Editing an antibody Fv against ribosomal protein uL18

The target is uL18, a protein of the large ribosomal subunit of Escherichia coli. Its site comprises two neighboring loops and the helices beside them.

Target sequence: MDKKSARIRRATRARRKLQELGATRLVVHRTPRHIYAQVIAPNGSEVLVAASTVEKAIAEQLKYTGNKDAAAAVGKAVAERALEKGIKDVSFDRSGFQYHGRVQALADAAREAGLQF

Starting Fv: VH: EVQLVQSGAEVKKPGESLKISCKGSGYTFIDYGIGWVRQMPGKGLEWMGDIVIEKDKAYYSEKFKVQVTISADKSISTAYLQWSSLKASDTAMYYCARINVIDDLYIDYWGQGTLVTVSS VL: DIVMTQTPLSLSVTPGQPASISCRSSQSLVRKYAGDRLHWYLQKPGQSPQLLIYEVSNRFEGVPDRFSGSGSGTDFTLKISRVEAEDVGVYYCMQLKQLPYTFGQGTKVEIK

Folding the sequences together gives this model.
């Protein structure tokens, strides 16, 4: 089993559990060049807010869009957008990625901006 | 195997133009940066600038910003450093270097260097 | 600009003995959500520089475990537990926290 397939299986199992609990989810995904974050409604079908390094406003402030600095910027942005909509409490869904590096930087910035998880 | 192969040594006169190259192979070129580092004879290393290949955007040390142009051609995995008008003080070894940008930022691989000699 | 200052600038070592090189930055390299962007390079005589240690303490692939890095903030150290003939050259620290990126002046290591 390759690493991408194993990651997809881990993400699928975690996501099903969170959906069963009825949680609002902060979902993170990363590629070599970009970082993405979404806050998804408890029913699992509606994106309430999003932020990513593909957005011009975020990308223009970054030299590189795929590093820890970029992840922190996305974490702050998604948290601020969530708070503006009255969303404070979420469950973190790291999409099967390990909790370190860019994923951790995103999470730490989101928490500092006021998101609870 | 990651390789950065630079163009050959150059002997030039003051006032002449020059464009040196750095070809990357063994990796996905657009996913990384390419930096240029100067080493004057008997001296240390100086960062001149770099290019974010994906954005086609160069960043310069203020010292070098007016003096050189950094560019790249994605289709042939090649970065360039060029002068419009060389000075004798440009005599140095010039290295290209790959900037790893995955997770964090550091130079991981270097080209073999291009010796540029500018004399009247 | 962040100035990187290395000490000593020159070091003569008896083979098999330890060596230690200090690198100090004029500003803190601490990053809020990430580790310090302080890296060490070796330029052997007649060669291009090569990466030894990235992010303070991580040995790059193929680098012998006699090389180690430590430090944080403004003070960083490269140690060679037992210097060998192949370790001669000039060692540079480099910061990539903020533009412009800067190297230390270099530390020349020679065998006595």
């Amino acid at each position: 089993m390759d690493k991408k397939s194993a990651r997809i299986r881990r993400a699928t199992r975690a996501r099903r559990k969170l959906q069963e609990l009825g949680a609002t989810r902060l979902v993170v995904h990363r590629t070599p060049r970009h970082i993405y974050a979404q806050v998804i409604a408890p029913n699992g079908s509606e994106v309430l807010v999003a932020a990513s390094t593909v957005e011009k406003a975020i990308a223009e402030q970054l030299k590189y869009t795929g590093n820890k600095d970029a992840a922190a910027a996305v974490g702050k942005a998604v948290a601020e957008r969530a708070l503006e909509k009255g969303i404070k409490d979420v469950s973190f869904d790291r999409s099967g990625f390990q909790y370190h590096g860019r994923v951790q930087a995103l999470a730490d910035a989101a928490r500092e901006a006021g998101l609870q998880f | 195997e990651v390789q950065l192969v630079q163009s050959g040594a150059e002997v030039k006169k003051p006032g002449e133009s020059l464009k040196i190259s750095c070809k990357g192979s063994g990796y996905t070129f657009i996913d990384y940066g390419i930096g240029w580092v100067r080493q004057m004879p008997g001296k240390g290393l100086e960062w001149m600038g770099d290019i974010v290949i994906e954005k086609d955007k160069a960043y310069y040390s203020e010292k070098f910003k007016v003096q050189v142009t950094i560019s790249a051609d994605k289709s042939i995995s090649t970065a360039y450093l060029q002068w419009s008008s060389l000075k004798a003080s440009d005599t140095a070894m010039y290295y290209c270097a790959r900037i790893n940008v995955i997770d964090d930022l550091y130079i991981d691989y270097w080209g073999q260097g291009t010796l540029v000699t500018v004399s009247s | 600009d962040i100035v990187m200052t290395q000490t000593p600038l020159s070091l003569s070592v008896t083979p098999g003995q330890p060596a230690s090189i200090s690198c100090r930055s004029s500003q803190s390299l601490v990053r809020k959500y990430a580790g310090d962007r302080l890296h060490w390079y070796l330029q052997k005589p007649g060669q291009s520089p090569q990466l030894l240690i990235y992010e303070v303490s991580n040995r790059f692939e193929g680098v012998p475990d006699r090389f180690s890095g430590s430090g944080s903030g403004t003070d960083f150290t490269l140690k060679i537990s037992r210097v060998e003939a192949e370790d001669v050259g000039v060692y540079y620290c480099m910061q990539l926290k903020q533009l412009p990126y800067t190297f230390g002046q270099g530390t020349k290591v020679e065998i006595k």

One target loop presents P32 and R33, and the other runs from L62 to N67 and includes K63 and Y64. The helical part includes K68, D69, A72, R102, A105, D108, A109 and E112. Binder residues carry the prefix VH or VL, and residues without a prefix belong to the target. Numbering is sequential along each chain. Nothing here is measured in the laboratory: every structure and every effect is a computed prediction. Each step is compared with the current lead, initially the starting Fv.

In step 1, VL V30K seems to leave predicted affinity intact. Neither valine nor lysine at this CDR-L1 position keeps a steady contact with the target, so the added charge has no evident partner. The edit is not kept.

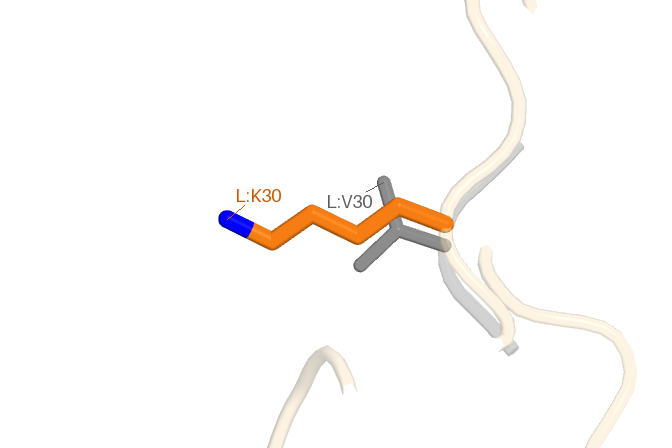
VL V30K, with no target residue near enough to draw; close-ups show the old side chain in gray, the new one in orange and target residues in blue. Here and below, any dashes link polar atoms that lie close in one sampled model; the text goes by what most predictions agree on, which may be fewer bonds.

Taken on its own, VL Y33G in step 2 appears to disfavor modelled binding. This CDR-L1 tyrosine lies against A72, A105, D108 and A109 and hydrogen-bonds to E112. The glycine variant cannot be placed reliably on the target, plausibly because it lacks the ring that covers this alanine-rich surface. Tyrosine stays.

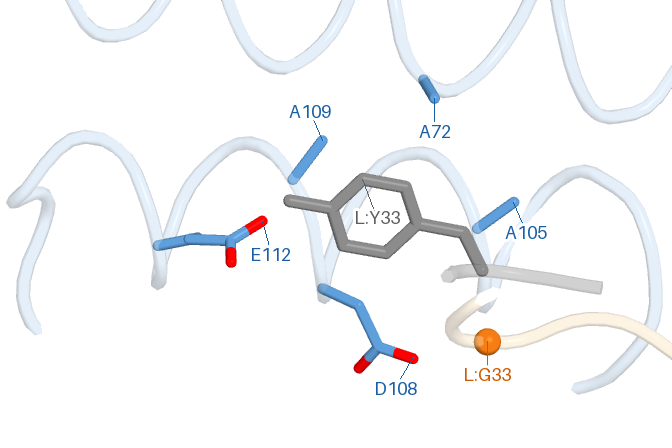
VL Y33G beside target A72, A105, D108, A109 and E112.

Should VH Y59V + VH V101T + VH D103Q be made, as in step 3, recognition of the target is predicted to continue essentially unaltered. VH V59 still rests on K63 and VH T101 on Y64. VH Q103 forms a main-chain hydrogen bond with K68, which the aspartate only grazes. The existing packing largely survives, and the lead is unchanged.

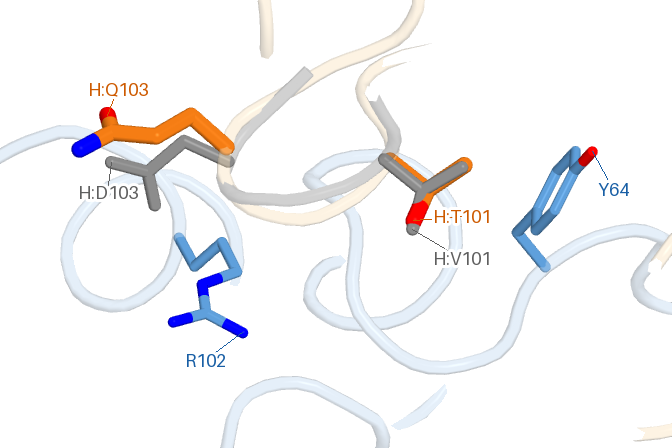
VH V101T and VH D103Q with target Y64 and R102.

In step 4, VH K55D + VL E55W seems to diminish predicted affinity sharply. In the lead, VH K55 donates a hydrogen bond to the L62 backbone, and VL E55 just reaches K68. Aspartate cannot donate that bond, and tryptophan replaces an acid near a lysine with bulk. Either could be responsible, but the variant yields no dependable structure, and both are dropped.

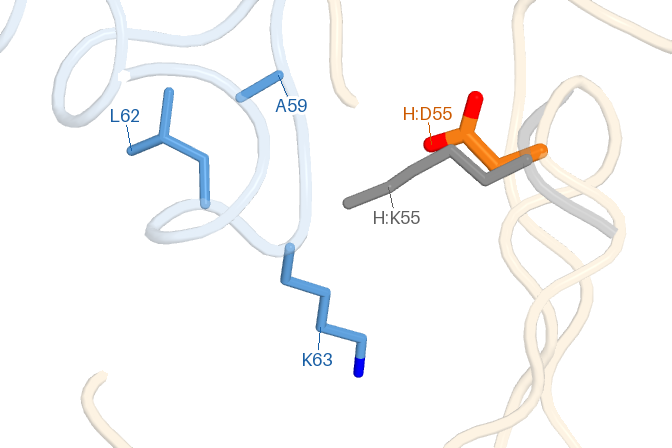
VH K55D with target A59, L62 and K63.

Taken as a set, VH K55Q + VH I99M + VL K32N in step 5 appears to disfavor computed binding. It removes the charge facing the L62 backbone and the lysine that pairs with E112, and alters a marginal contact with Y64. Lost electrostatic attraction is a reasonable guess, although the new binding geometry is uncertain and no edit can be singled out. The set is discarded.

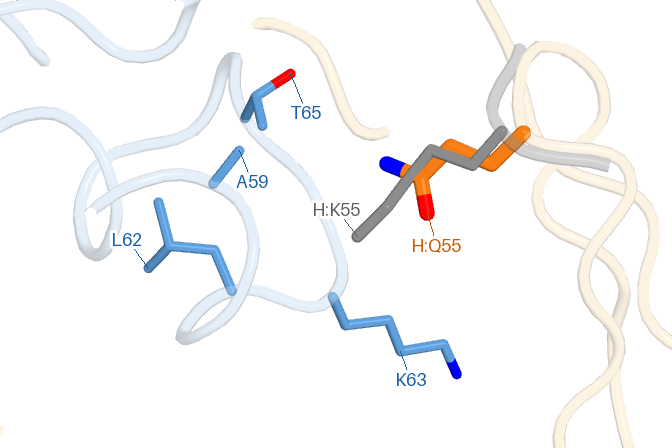
VH K55Q with target A59, L62, K63 and T65.

With VH E54Q in step 6, recognition is expected to continue much as before. The CDR-H2 glutamate packs against R33 and forms a salt bridge with it. Glutamine keeps the packing and trades the bridge for a hydrogen bond to T65, which may compensate. The edit is not adopted.

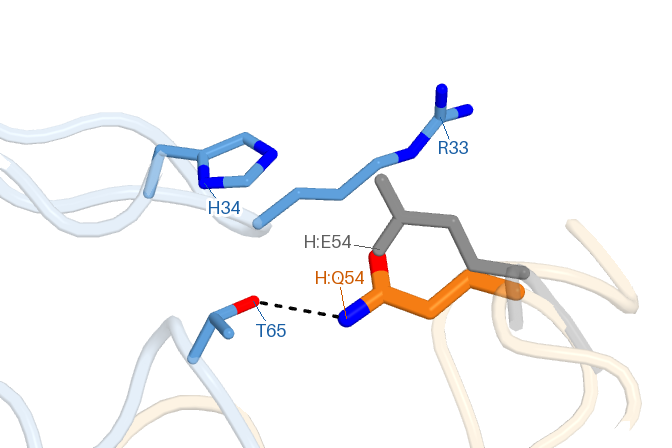
VH E54Q with target R33, H34 and T65.

In step 7, VH V101T seems to enhance predicted affinity. Threonine resembles valine in shape and sits against Y64 as valine does, while elsewhere VH D31 gains packing on R33. A small polar group may suit this CDR-H3 position, but no new hydrogen bond to the target explains the gain. The accompanying edits in step 3 may have masked it. This variant becomes the current lead.

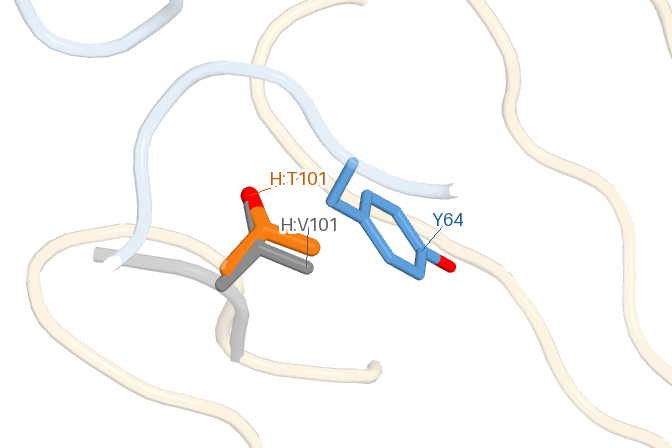
VH V101T beside target Y64.

Taken together, VH E54D + VL G35E + VL L99E in step 8 appears to favor modelled binding. VH D54 forms a salt bridge with R33, against which the glutamate in the current lead only packs. VL E35 pairs with K68, although VH D104 loses its own bridge there. In CDR-L3, VL E99 packs and pairs with K63, which leucine hardly reaches. Matching acids to basic target residues probably helps, though the individual shares are unknown. All three edits are carried forward.

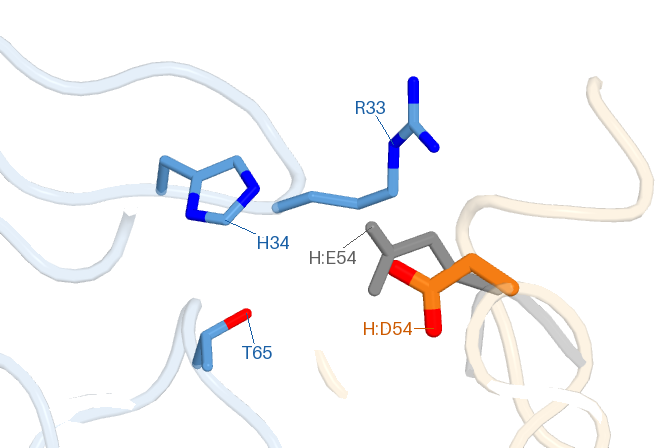
VH E54D with target R33, H34 and T65.

Should VH T101W be made, as in step 9, predicted recognition will deteriorate. Tryptophan extends beyond Y64 to R33, T65 and G66, but VH D31 loses its packing on P32 and R33, and VH D54 its packing on R33. The large ring seems to crowd its neighbors off that loop, so touching more of the target brings no benefit. Threonine stays.

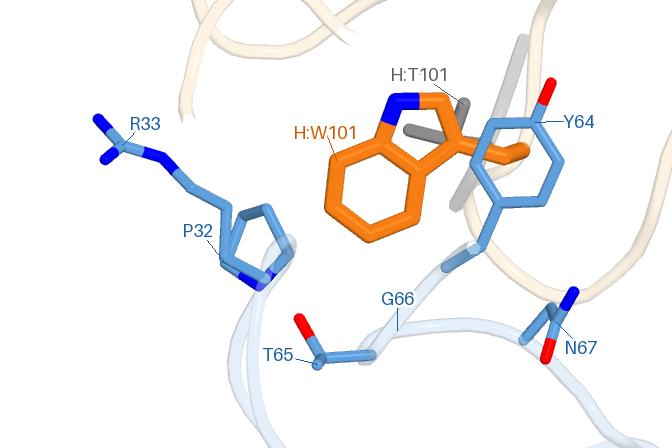
VH T101W with target P32, R33 and Y64 to N67.

In step 10, VH D103Y + VL E55Y seems to diminish computed affinity. VH Y103 leans on K68 in place of the aspartate's main-chain hydrogen bond. VL Y55 loses the salt bridge that glutamate now makes with the same lysine. K68 may prefer acidic neighbors to aromatic ones, and neither edit is kept.

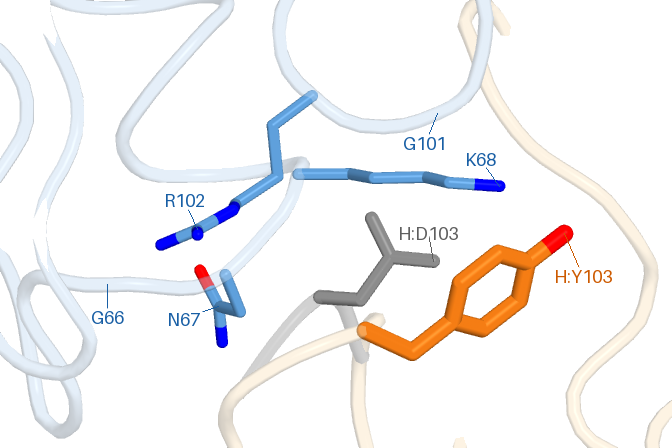
VH D103Y with target G66, N67, K68, G101 and R102.

On its own, VL A34E in step 11 appears binding-neutral in the prediction. Glutamate retains alanine's packing on K68 but brings a like charge near D69. Meanwhile, K68 exchanges its salt bridge with VL E55 for one with VH D104. These shifts seem to balance, and the lead stands.

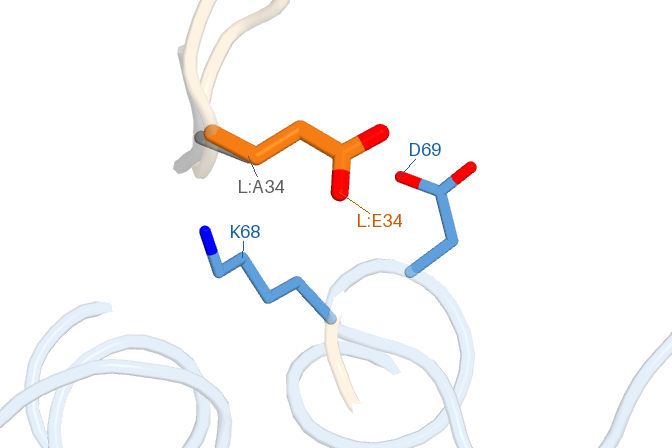
VL A34E with target K68 and D69.

With VH D50I in step 12, recognition is predicted to deteriorate. This CDR-H2 aspartate forms a salt bridge with K63 and a hydrogen bond with Y64. Isoleucine offers only packing against Y64, and VH V52 also loses its packing on K63. Nonpolar contact apparently cannot replace the carboxylate, which is retained.

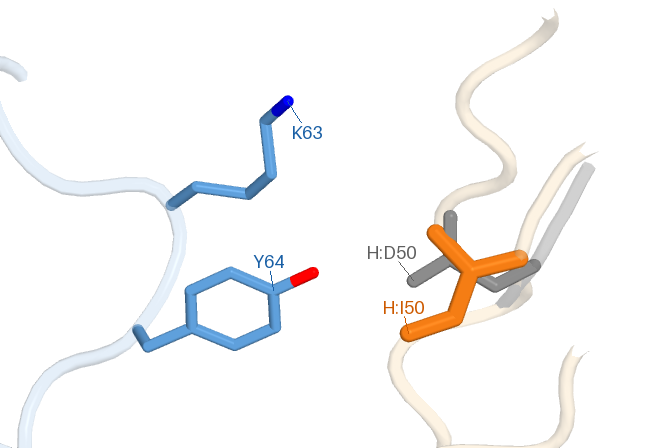
VH D50I with target K63 and Y64.

In step 13, VH D103W + VL E99W seems to diminish modelled affinity greatly. VH W103 rests on H100 and gives up the main-chain bond to K68, while VL W99 loses the salt bridge and scarcely meets K63. Polar contacts from VH D50, VH D54 and VH K55 also disappear, suggesting that the added bulk disturbs the fit of CDR-H2. The pair is discarded.

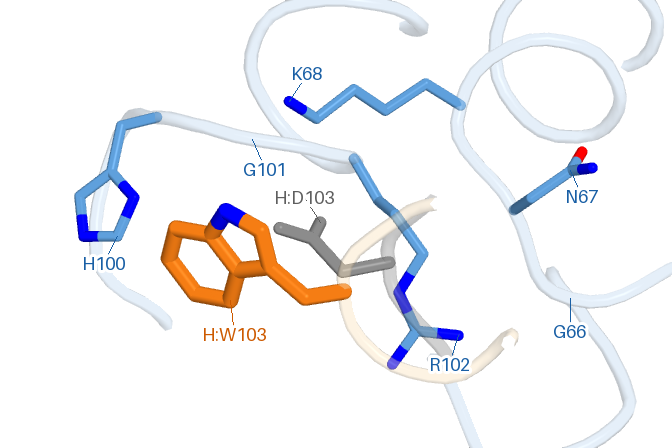
VH D103W with target G66 to K68 and H100 to R102.

As a pair, VH I30T + VL A34G in step 14 appears neutral for predicted binding. The smaller residues only brush R33 and K68, respectively, where isoleucine and alanine pack against them. That packing seems dispensable, but trimming it brings no clear gain, and the lead is unchanged.

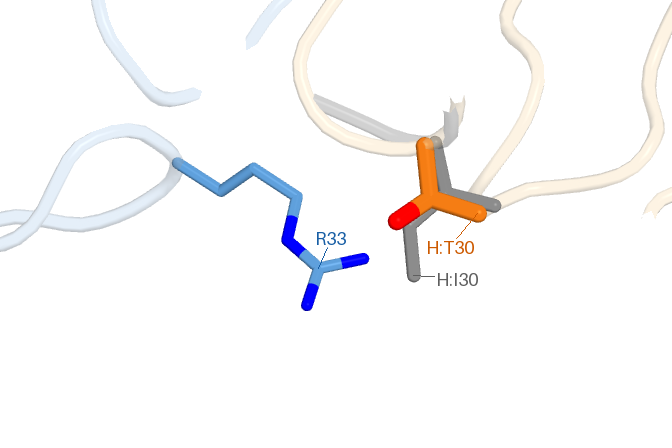
VH I30T beside target R33.

Should VH I51M be made, as in step 15, computed recognition will stay about the same. Isoleucine and methionine alike make only glancing contact with Y64, so this side chain probably contributes little directly to the interface. Isoleucine is kept.

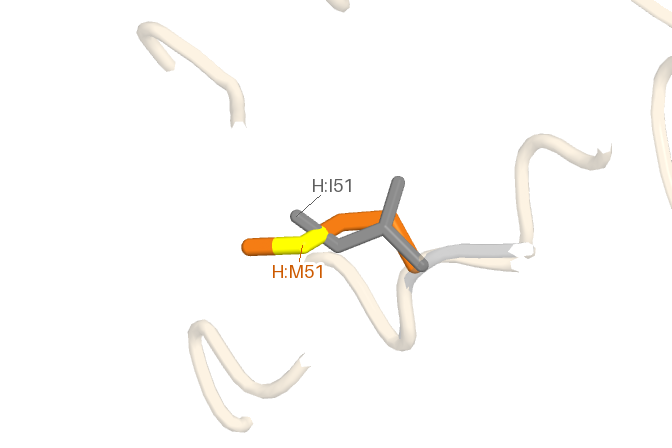
VH I51M, with no target residue close enough to be drawn.

In step 16, VH K55R + VL E99D seems to enhance predicted affinity. Arginine keeps lysine's hydrogen bonds to the L62 and K63 backbone and also reaches that of A59, as suits its broad donor group. The shorter VL D99 preserves the packing and salt bridge with K63, and the VH I51 backbone gains a hydrogen bond to Y64. A closer fit around this loop may explain the gain, though neither edit is tested alone. Both enter the current lead.

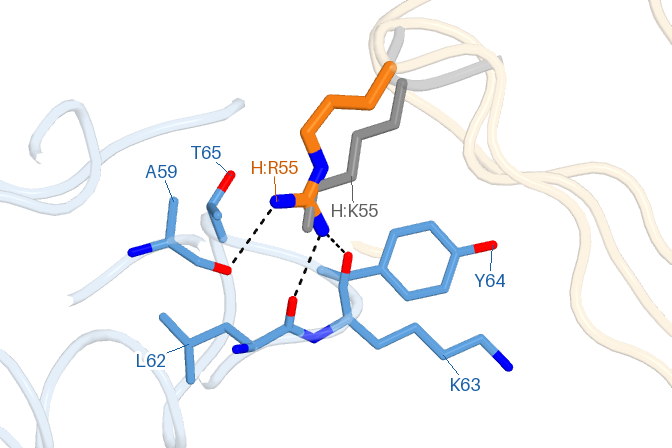
VH K55R with target A59 and L62 to T65.

Taken together, VH I99V + VL E35K in step 17 appears binding-neutral in the model. Valine packs against Y64, which isoleucine only skims, while the VH I51 backbone bond is lost. VL E35 has no stable target contact in this lead, nor does lysine, which may be why the charge reversal is tolerated. Neither edit is adopted.

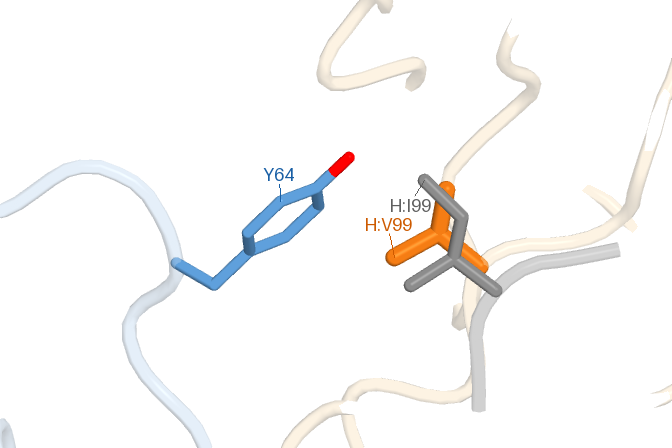
VH I99V beside target Y64.

With VH R55K + VL Y33G in step 18, recognition is expected to deteriorate. Lysine here reaches the same backbone positions as arginine, whereas glycine abandons the helical surface and the bond to E112. Backbone bonds from VH I51 to Y64 and from VH D103 to G66 also go. Step 2 points to the missing tyrosine as the likelier cause, though the lysine may contribute. The lead is retained.

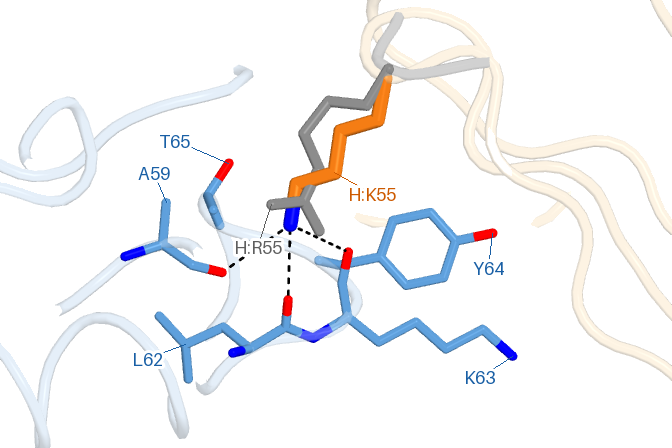
VH R55K with target A59 and L62 to T65.

The best design overall is that of step 16, which differs from the start by VH E54D + VH K55R + VH V101T + VL G35E + VL L99D. Its predicted binding is far better than that of the starting Fv, and its interface is modelled with moderate confidence.

Final Fv: VH: EVQLVQSGAEVKKPGESLKISCKGSGYTFIDYGIGWVRQMPGKGLEWMGDIVIDRDKAYYSEKFKVQVTISADKSISTAYLQWSSLKASDTAMYYCARINTIDDLYIDYWGQGTLVTVSS VL: DIVMTQTPLSLSVTPGQPASISCRSSQSLVRKYAEDRLHWYLQKPGQSPQLLIYEVSNRFEGVPDRFSGSGSGTDFTLKISRVEAEDVGVYYCMQLKQDPYTFGQGTKVEIK

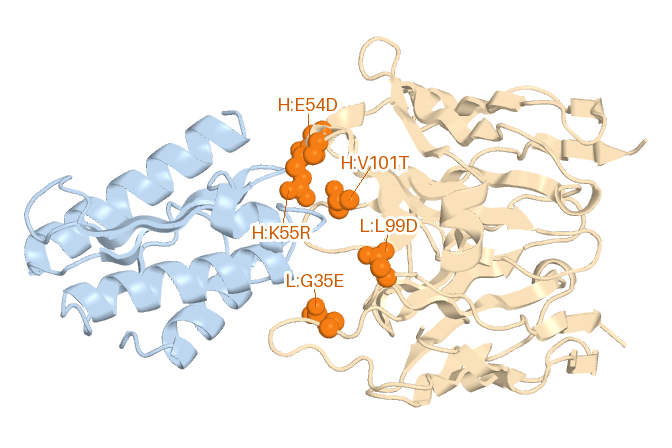
The final complex, with the target in pale blue, the binder in pale orange and side chains that differ from the start as orange spheres.

The predictions favor a binder that meets the target's basic residues with acids. The clearest case is VH D50, which engages K63 and Y64. Grouped edits also support acids at VL 99 for K63, and at VL 55 and VH 103 around K68 and R102. VH D31 and VH D54 pair with R33, although glutamine is tolerated at VH 54. Beside Y64, VH 101 does best with a small side chain, threonine ahead of valine. The target backbone from A59 to K63 appears to suit a positive hydrogen-bond donor at VH 55.

On the helices, the predictions favor tyrosine at VL 33 over the alanine-rich patch, with basic CDR-L1 residues nearby: VL K32 pairs with E112, and VL R31 and VL R37 with D69. VH 30, VH 51, VL 30, VL 34 and VL 35 tolerate the replacements tried. The changes to avoid are removing the VL Y33 side chain, making VH 50 nonpolar and placing tryptophan at VH 101. On the weaker evidence of grouped edits, the predictions also disfavor losing the positive charge at VH 55 or VL 32, and putting bulky aromatics at VH 103, VL 55 or VL 99.